# Antibody substitutions against a DUF4440 protein

The target is a DUF4440 domain-containing protein from Hyellaceae.

Target sequence: MKISDEDFNELKDLEEKLWKAETRFDKNWMNKVLSSDFFEIGRSGKTYTREMTICCEPSEIPADLPLSNFKVSLIREDIAQVTYISSVNYQDGLEKGLRSSLWSKQSGEWKLEFHQGTPLYSAE

Starting antibody Fv, numbered sequentially along each chain: VH: QVQLQQSGPELVKPGASVKISCKASGYTFTNHTLNWVKQRPGQGLEWIGRIFTGSGVTNYSEKFKGKATLTADKSSSTAYMHLSSLTSVDSAVYFCARQLPSFGDSNSKQYWGQGTSVTVSS VL: DILLTQSPAILSVSPGERVSLSCRASQSVFIFLHWYQQRTNGSPRPLIKYADELVSGIPSRFSGSGSGTDFTLNINSVESEDIADYFCQQVFSAPPTFGAGTKLELK

Predicted complex (target, then binder):
Amino acid sequence: MKISDEDFNELKDLEEKLWKAETRFDKNWMNKVLSSDFFEIGRSGKTYTREMTICCEPSEIPADLPLSNFKVSLIREDIAQVTYISSVNYQDGLEKGLRSSLWSKQSGEWKLEFHQGTPLYSAE
Amino acid sequence: QVQLQQSGPELVKPGASVKISCKASGYTFTNHTLNWVKQRPGQGLEWIGRIFTGSGVTNYSEKFKGKATLTADKSSSTAYMHLSSLTSVDSAVYFCARQLPSFGDSNSKQYWGQGTSVTVSS
Amino acid sequence: DILLTQSPAILSVSPGERVSLSCRASQSVFIFLHWYQQRTNGSPRPLIKYADELVSGIPSRFSGSGSGTDFTLNINSVESEDIADYFCQQVFSAPPTFGAGTKLELK
Repeated sequence: MKISDEDFNELKDLEEKLWKAETRFDKNWMNKVLSSDFFEIGRSGKTYTREMTICCEPSEIPADLPLSNFKVSLIREDIAQVTYISSVNYQDGLEKGLRSSLWSKQSGEWKLEFHQGTPLYSAE
Repeated sequence: QVQLQQSGPELVKPGASVKISCKASGYTFTNHTLNWVKQRPGQGLEWIGRIFTGSGVTNYSEKFKGKATLTADKSSSTAYMHLSSLTSVDSAVYFCARQLPSFGDSNSKQYWGQGTSVTVSS
Repeated sequence: DILLTQSPAILSVSPGERVSLSCRASQSVFIFLHWYQQRTNGSPRPLIKYADELVSGIPSRFSGSGSGTDFTLNINSVESEDIADYFCQQVFSAPPTFGAGTKLELK
């Protein structure tokens, strides 16, 4: 099953907006993008509910964009798995993570169902 | 190492204004939000507001709208807080602090400036 | 605004005692609560982030627990250098409010 260029670009845009403070901390936008049962697992292994993700206090997100190694795999016509490497520039160095997101298309709109980060061990 | 170095003590008259600086070093200034906090003698901490140093966007506590104005100079890596129309209740120590990431899943650290004492006297 | 109520307001202890400081939020802040130590004339010093994560460089005698509305800072064997004010701060909802503090003092 092959993803259309349109859906690929839309998913890439949506995912990258999660790494921009102006959209990530826009509650109206987040409520639109996150599915009702959304939850995520952070790089620490902590689980975050939909409410925790939406309502957290705004901060800068010094992430490198565009996202590295961005891939989309259609599981089904309306279900996409997105994977990439995140790079966030904190004072103690560059923080990298392996990311996996599960998106579903609901009534013509992609909704984020699940996100997980895993620490990327440096191979340098 | 990360450091927030604030300007020195201020002694000012009622009705005057003061501008406190917070110079950041040891990290990329535009990648982190700076918060400002007030502490009156023998009392707790009050959040004044914050500035997103990359965009210049600010948020203020309702109590401090019209009293405080936050700005940032990217070229000098320095944030500023301007306090206007000073009265005795504005006598306090004022701190700048670098905010932790909101999503809670980072090794980043919170840093506080040393504080700036402002004394409003007749 | 989310109110944080700290108790007790003042706690008198002897060196070596185990102490527990309470912070209660007026509504759930999940895990988005930090603890600070402030010595006389000092800046707030971060101790615990996100309810239970010990800040790097802080002695292991400090620990945090709780989620939702009820949070605790523990010091399992108080040392004389721990004499200070202790504040909690919620960072879940703007404005990110602070508790009024607990003053830890020697008997």

All structures and changes in binding described here are computed, not measured.

## Mutant 1

Q: What does heavy-chain Y111W do?

A: It is expected to hurt greatly. The CDR-H3 tyrosine rests against target Q91 and hydrogen-bonds to it, whereas tryptophan yields no reliable model of the complex. The larger ring may not fit here.

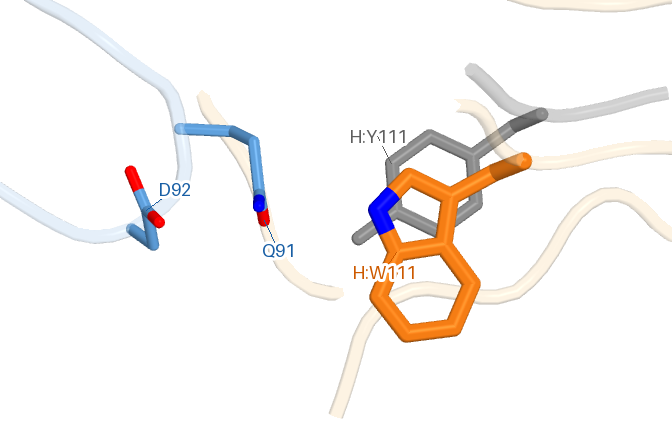
Heavy-chain Y111W near target Q91 and D92, with the old side chain gray, the new one orange and target residues blue. Only one of the repeated predictions is pictured each time, with dashes for its possible hydrogen bonds; the text goes by what most predictions agree on, which may be fewer bonds.

## Mutant 2

Q: How does heavy-chain S102F fare?

A: It is superior by the score and becomes the parent sequence. In CDR-H3, serine touches target F25 and C56 and hydrogen-bonds to E57 and S59. Phenylalanine gives up the side-chain bonds, keeps the packing and a backbone bond to target S59, and reaches I61. This hydrophobic patch probably suits a nonpolar ring better than a hydroxyl.

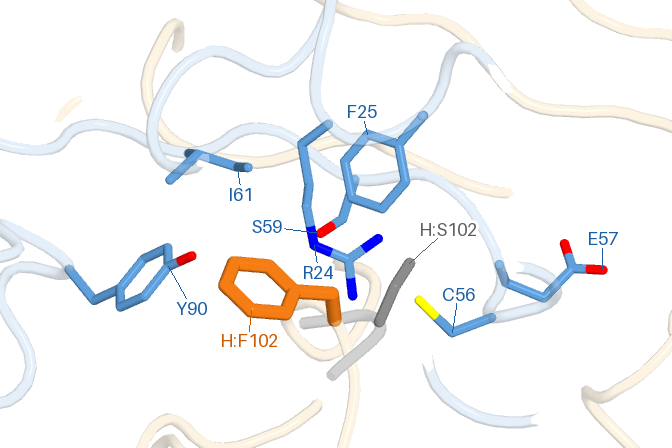
Heavy-chain S102F among target F25, C56, S59 and I61.

## Mutant 3

Q: What follows from heavy-chain T53V and L100Y?

A: The score hardly moves, and neither is kept. Position 53 bonds to target E60 through its backbone, which valine preserves. Both residues at position 100 merely graze target S59.

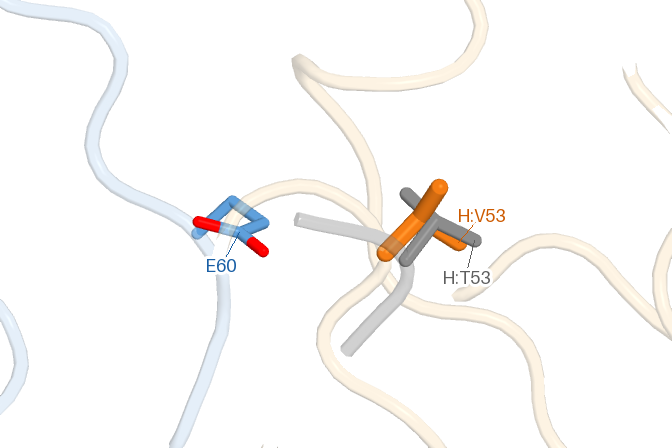
Heavy-chain T53V beside target E60.

## Mutant 4

Q: What about heavy-chain Q99N with P101F?

A: This mutant is much less likely to bind, by the model. In the parent sequence, glutamine bonds to the backbone of target P58 and proline lies against target Y90. The mutant cannot be placed with confidence, perhaps because replacing a rigid proline with a bulky residue disturbs CDR-H3.

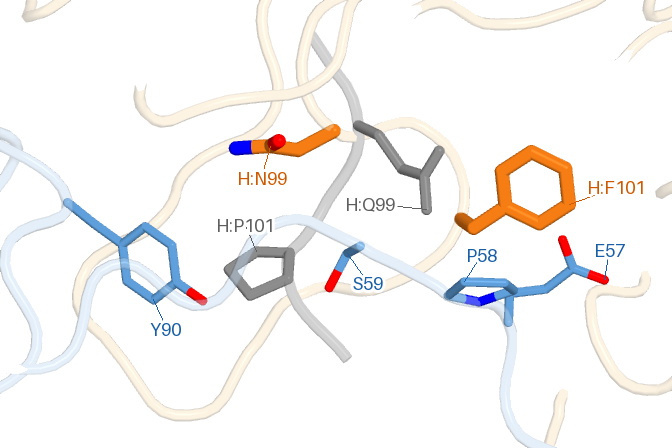
Heavy-chain Q99N and P101F, laid onto the earlier pose, near target P58 and Y90.

## Mutant 5

Q: How does heavy-chain R98M perform with light-chain Y50I and D52V?

A: The combination is far inferior by the score, with no dependable complex. The original arginine and tyrosine only brush the target, but the CDR-L2 aspartate forms a salt bridge with target K46. Valine cannot supply that charge, which may contribute.

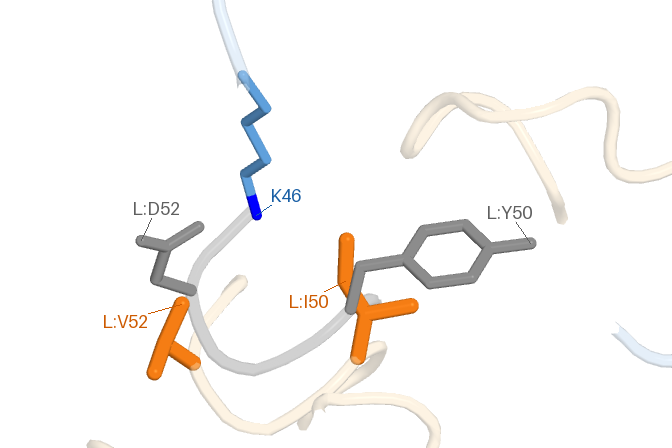
Light-chain Y50I and D52V beside target K46.

## Mutant 6

Q: What comes of heavy-chain H32I and D105N plus light-chain E53T?

A: They are expected to hurt. Isoleucine loses histidine's bond to the backbone of target Y90. Neutral asparagine loses aspartate's bonds to target R43 and salt bridge with target R99, while threonine scarcely reaches target K46. The antibody also shifts, so no single loss can be blamed.

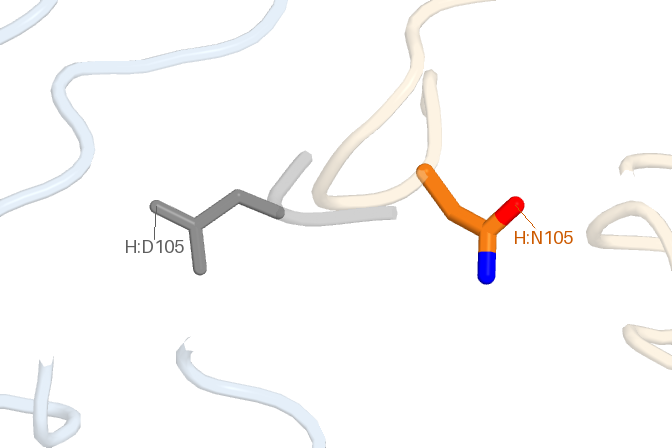
Heavy-chain D105N, with the old binder laid onto the new pose.

## Mutant 7

Q: And heavy-chain D105A and Y111D with light-chain E53H?

A: Binding is less likely, by the model. Histidine adds a hydrogen bond to target K46, and position 111 has no stable contact before or after. Alanine, however, lets go of target R43 and R99, again suggesting that this basic patch prefers an acidic partner.

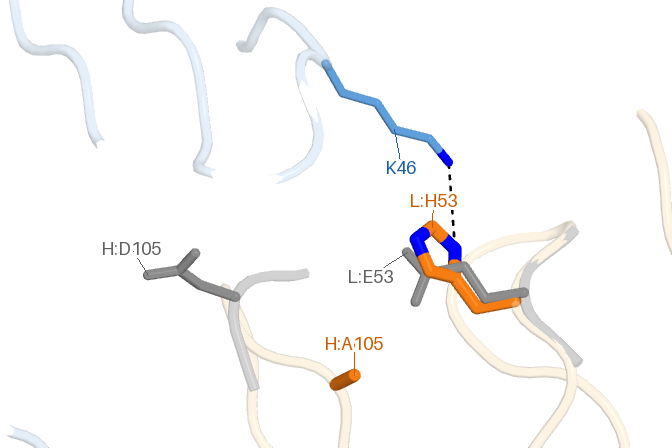
Heavy-chain D105A and light-chain E53H with target K46, the old binder laid onto the new pose.

## Mutant 8

Q: What is the effect of heavy-chain T33V?

A: It is expected to make little difference and is not kept. In CDR-H1, threonine bonds to the backbone of target E60; the similarly shaped valine lacks a hydroxyl and leans on target S59 instead. That packing may offset the lost hydrogen bonding.

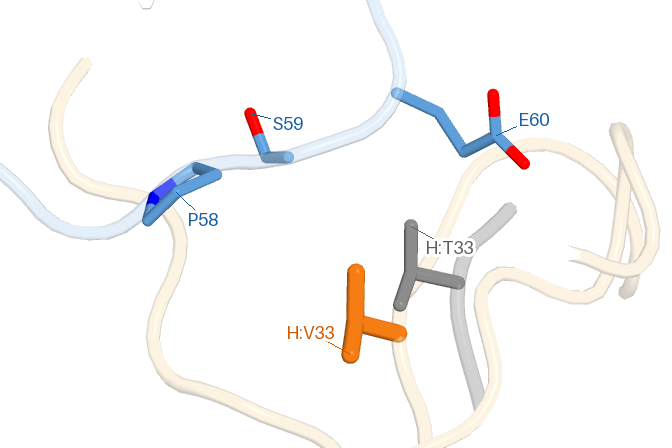
Heavy-chain T33V beside target P58, S59 and E60.

## Mutant 9

Q: Where do heavy-chain G54A and P101L with light-chain F30Y lead?

A: They are expected to hurt badly. Originally, glycine's backbone bonds to target E60, proline meets target Y90, and phenylalanine covers target E51 and M52. No trustworthy pose emerges for the mutant. A larger residue replacing proline is again a suspect, though not tested alone.

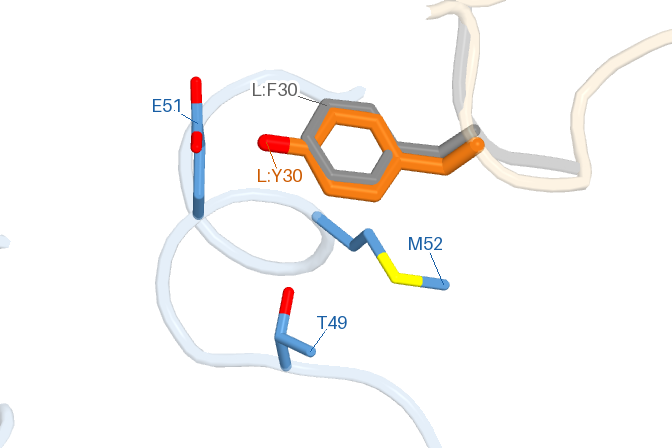
Light-chain F30Y near target T49, E51 and M52.

## Mutant 10

Q: What happens with heavy-chain F102H, N107L and S108N?

A: The result is far inferior by the score, and its placement is uncertain. In the parent sequence, positions 107 and 108 bond to target E95 through their backbones, while phenylalanine contacts target F25, C56 and I61. The more polar histidine may suit that patch poorly, though the other substitutions could also matter.

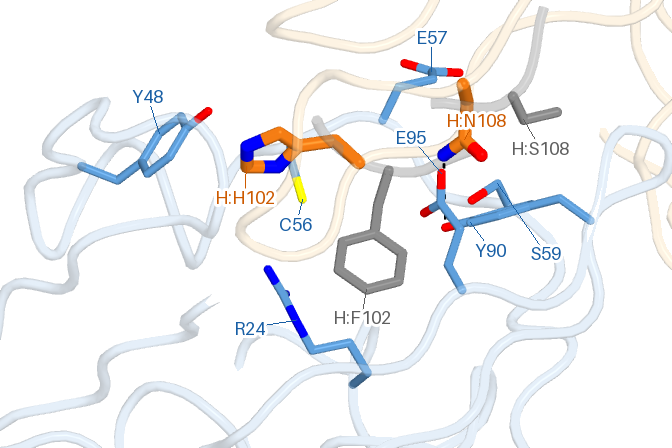
Heavy-chain F102H and S108N with target C56, S59, Y90 and E95.

## Mutant 11

Q: How do heavy-chain F52M and G104R fare?

A: Together they are expected to help, and both enter the parent sequence. Methionine preserves phenylalanine's packing along target P58, S59 and E60. Arginine's long side chain settles against target Y48, which glycine only skims. The added contact may contribute, although heavy-chain D105 loses its salt bridge with target R99.

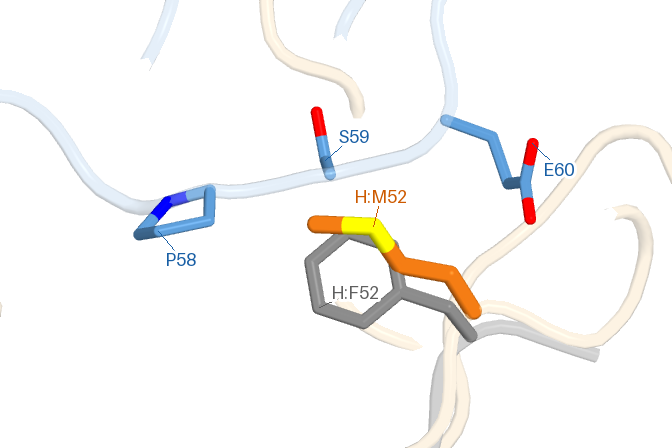
Heavy-chain F52M alongside target P58, S59 and E60.

## Mutant 12

Q: What do heavy-chain G54R and K109N do with light-chain A94Q?

A: They make binding more likely, by the model, and all are carried forward. Arginine retains glycine's backbone bond to target E60, position 109 still lacks a lasting contact, and glutamine just reaches target E57 and P58. Heavy-chain H32 regains its bond to target Y90, but these small differences do not clearly explain the gain.

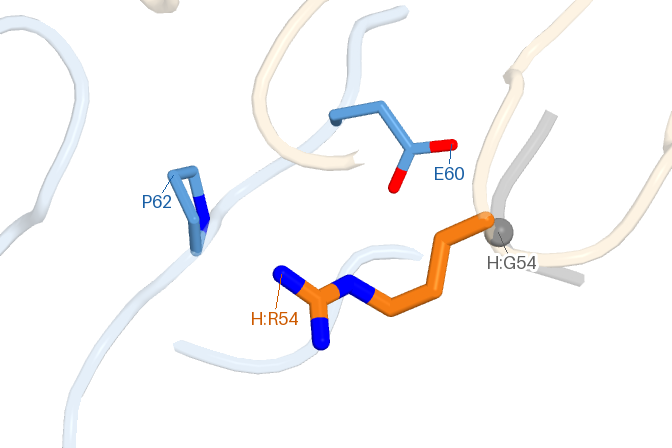
Heavy-chain G54R near target E60 and P62.

## Mutant 13

Q: What about heavy-chain Q99P and L100T with light-chain F30Y?

A: The mutant is about level by the score, so the parent sequence stays. Proline forfeits glutamine's bond to target P58, position 100 remains without a stable contact, and tyrosine covers target E51 and M52 as phenylalanine does. New packing elsewhere, against target Q91 and P58, may compensate.

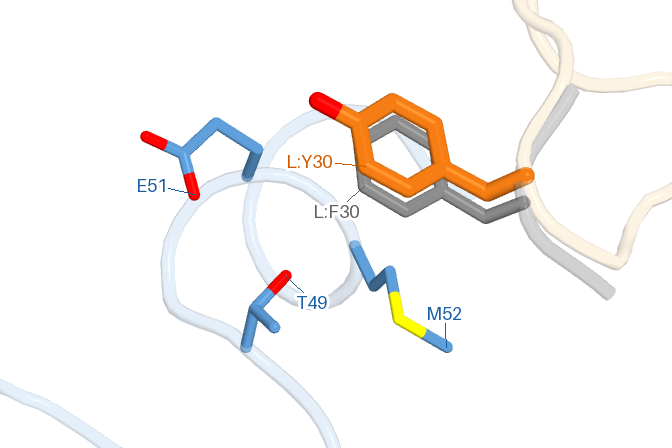
Light-chain F30Y beside target T49, E51 and M52.

## Mutant 14

Q: How do heavy-chain P101A and S106P combine with light-chain F30Y?

A: This set is inferior by the score. Alanine still meets target Y90, position 106 has no persistent contact either way, and tyrosine adds a hydrogen bond to target E51. However, heavy-chain R104 loses the salt bridge it makes with target E40 in the parent sequence and approaches positively charged K46. Removing one proline and adding another may reshape CDR-H3.

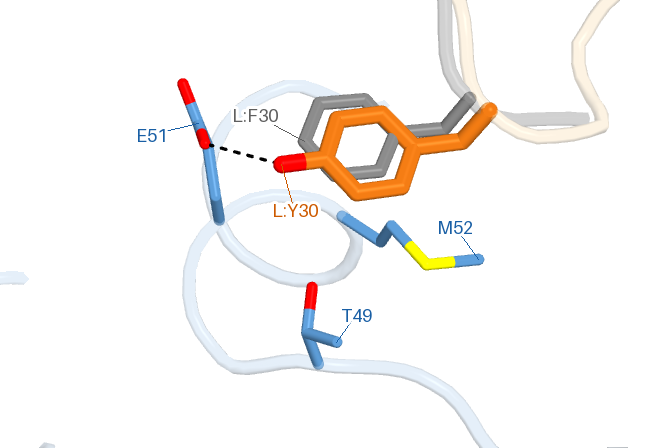
Light-chain F30Y with target T49, E51 and M52.

## Mutant 15

Q: What results from heavy-chain T33F and F103Y plus light-chain F30K?

A: Binding is far less likely, by the model. Position 33 trades its bond to target E60 for packing, while heavy-chain M52 loses target P58 and S59, suggesting crowding. Tyrosine at 103 abandons phenylalanine's contacts with target Y48 and C56, perhaps because its hydroxyl fits poorly. Lysine gains a salt bridge with target E51 but leaves target M52.

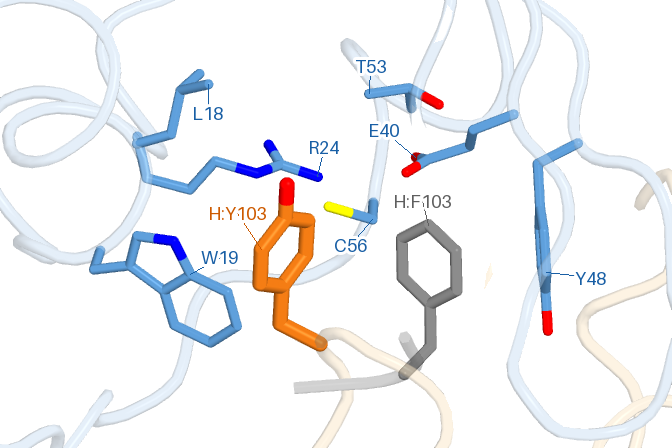
Heavy-chain F103Y among target W19, E40, Y48 and C56.

## The final design

Mutant 12 is the overall best, far superior to the start by the score. It carries heavy-chain F52M, G54R, S102F, G104R and K109N, and light-chain A94Q.

Final sequence: VH: QVQLQQSGPELVKPGASVKISCKASGYTFTNHTLNWVKQRPGQGLEWIGRIMTRSGVTNYSEKFKGKATLTADKSSSTAYMHLSSLTSVDSAVYFCARQLPFFRDSNSNQYWGQGTSVTVSS VL: DILLTQSPAILSVSPGERVSLSCRASQSVFIFLHWYQQRTNGSPRPLIKYADELVSGIPSRFSGSGSGTDFTLNINSVESEDIADYFCQQVFSQPPTFGAGTKLELK

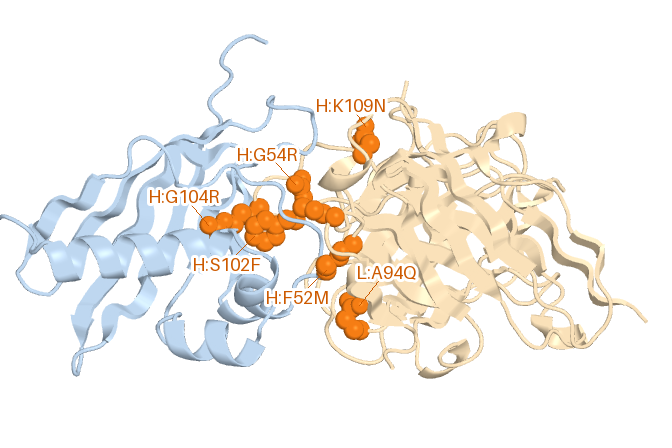
The final complex, with the target pale blue, the binder pale orange and substituted side chains as orange spheres.

## What this target wants

The predictions favor nonpolar rings in CDR-H3: heavy-chain F102 against target F25 and C56, and heavy-chain F103 against target Y48 and C56. Of the retained substitutions, only S102F shows its benefit alone. Charged partners sit alongside, with heavy-chain R104 and D105 pairing with target E40 and R99, respectively, in the final model.

Around this center, they favor hydrophobic packing from heavy-chain position 52 along target P58 to E60. Heavy-chain positions 53 and 54 bond through their backbones and allow some side-chain variety. Hydrophobic light-chain residues 30 to 32 cover target M52, while acidic light-chain D52 and E53 meet target K46.

The predictions disfavor tryptophan at heavy-chain position 111. Less certainly, since these substitutions come in groups, they discourage replacing heavy-chain P101, neutralizing heavy-chain D105 or light-chain D52, enlarging heavy-chain T33, or making the central rings more polar.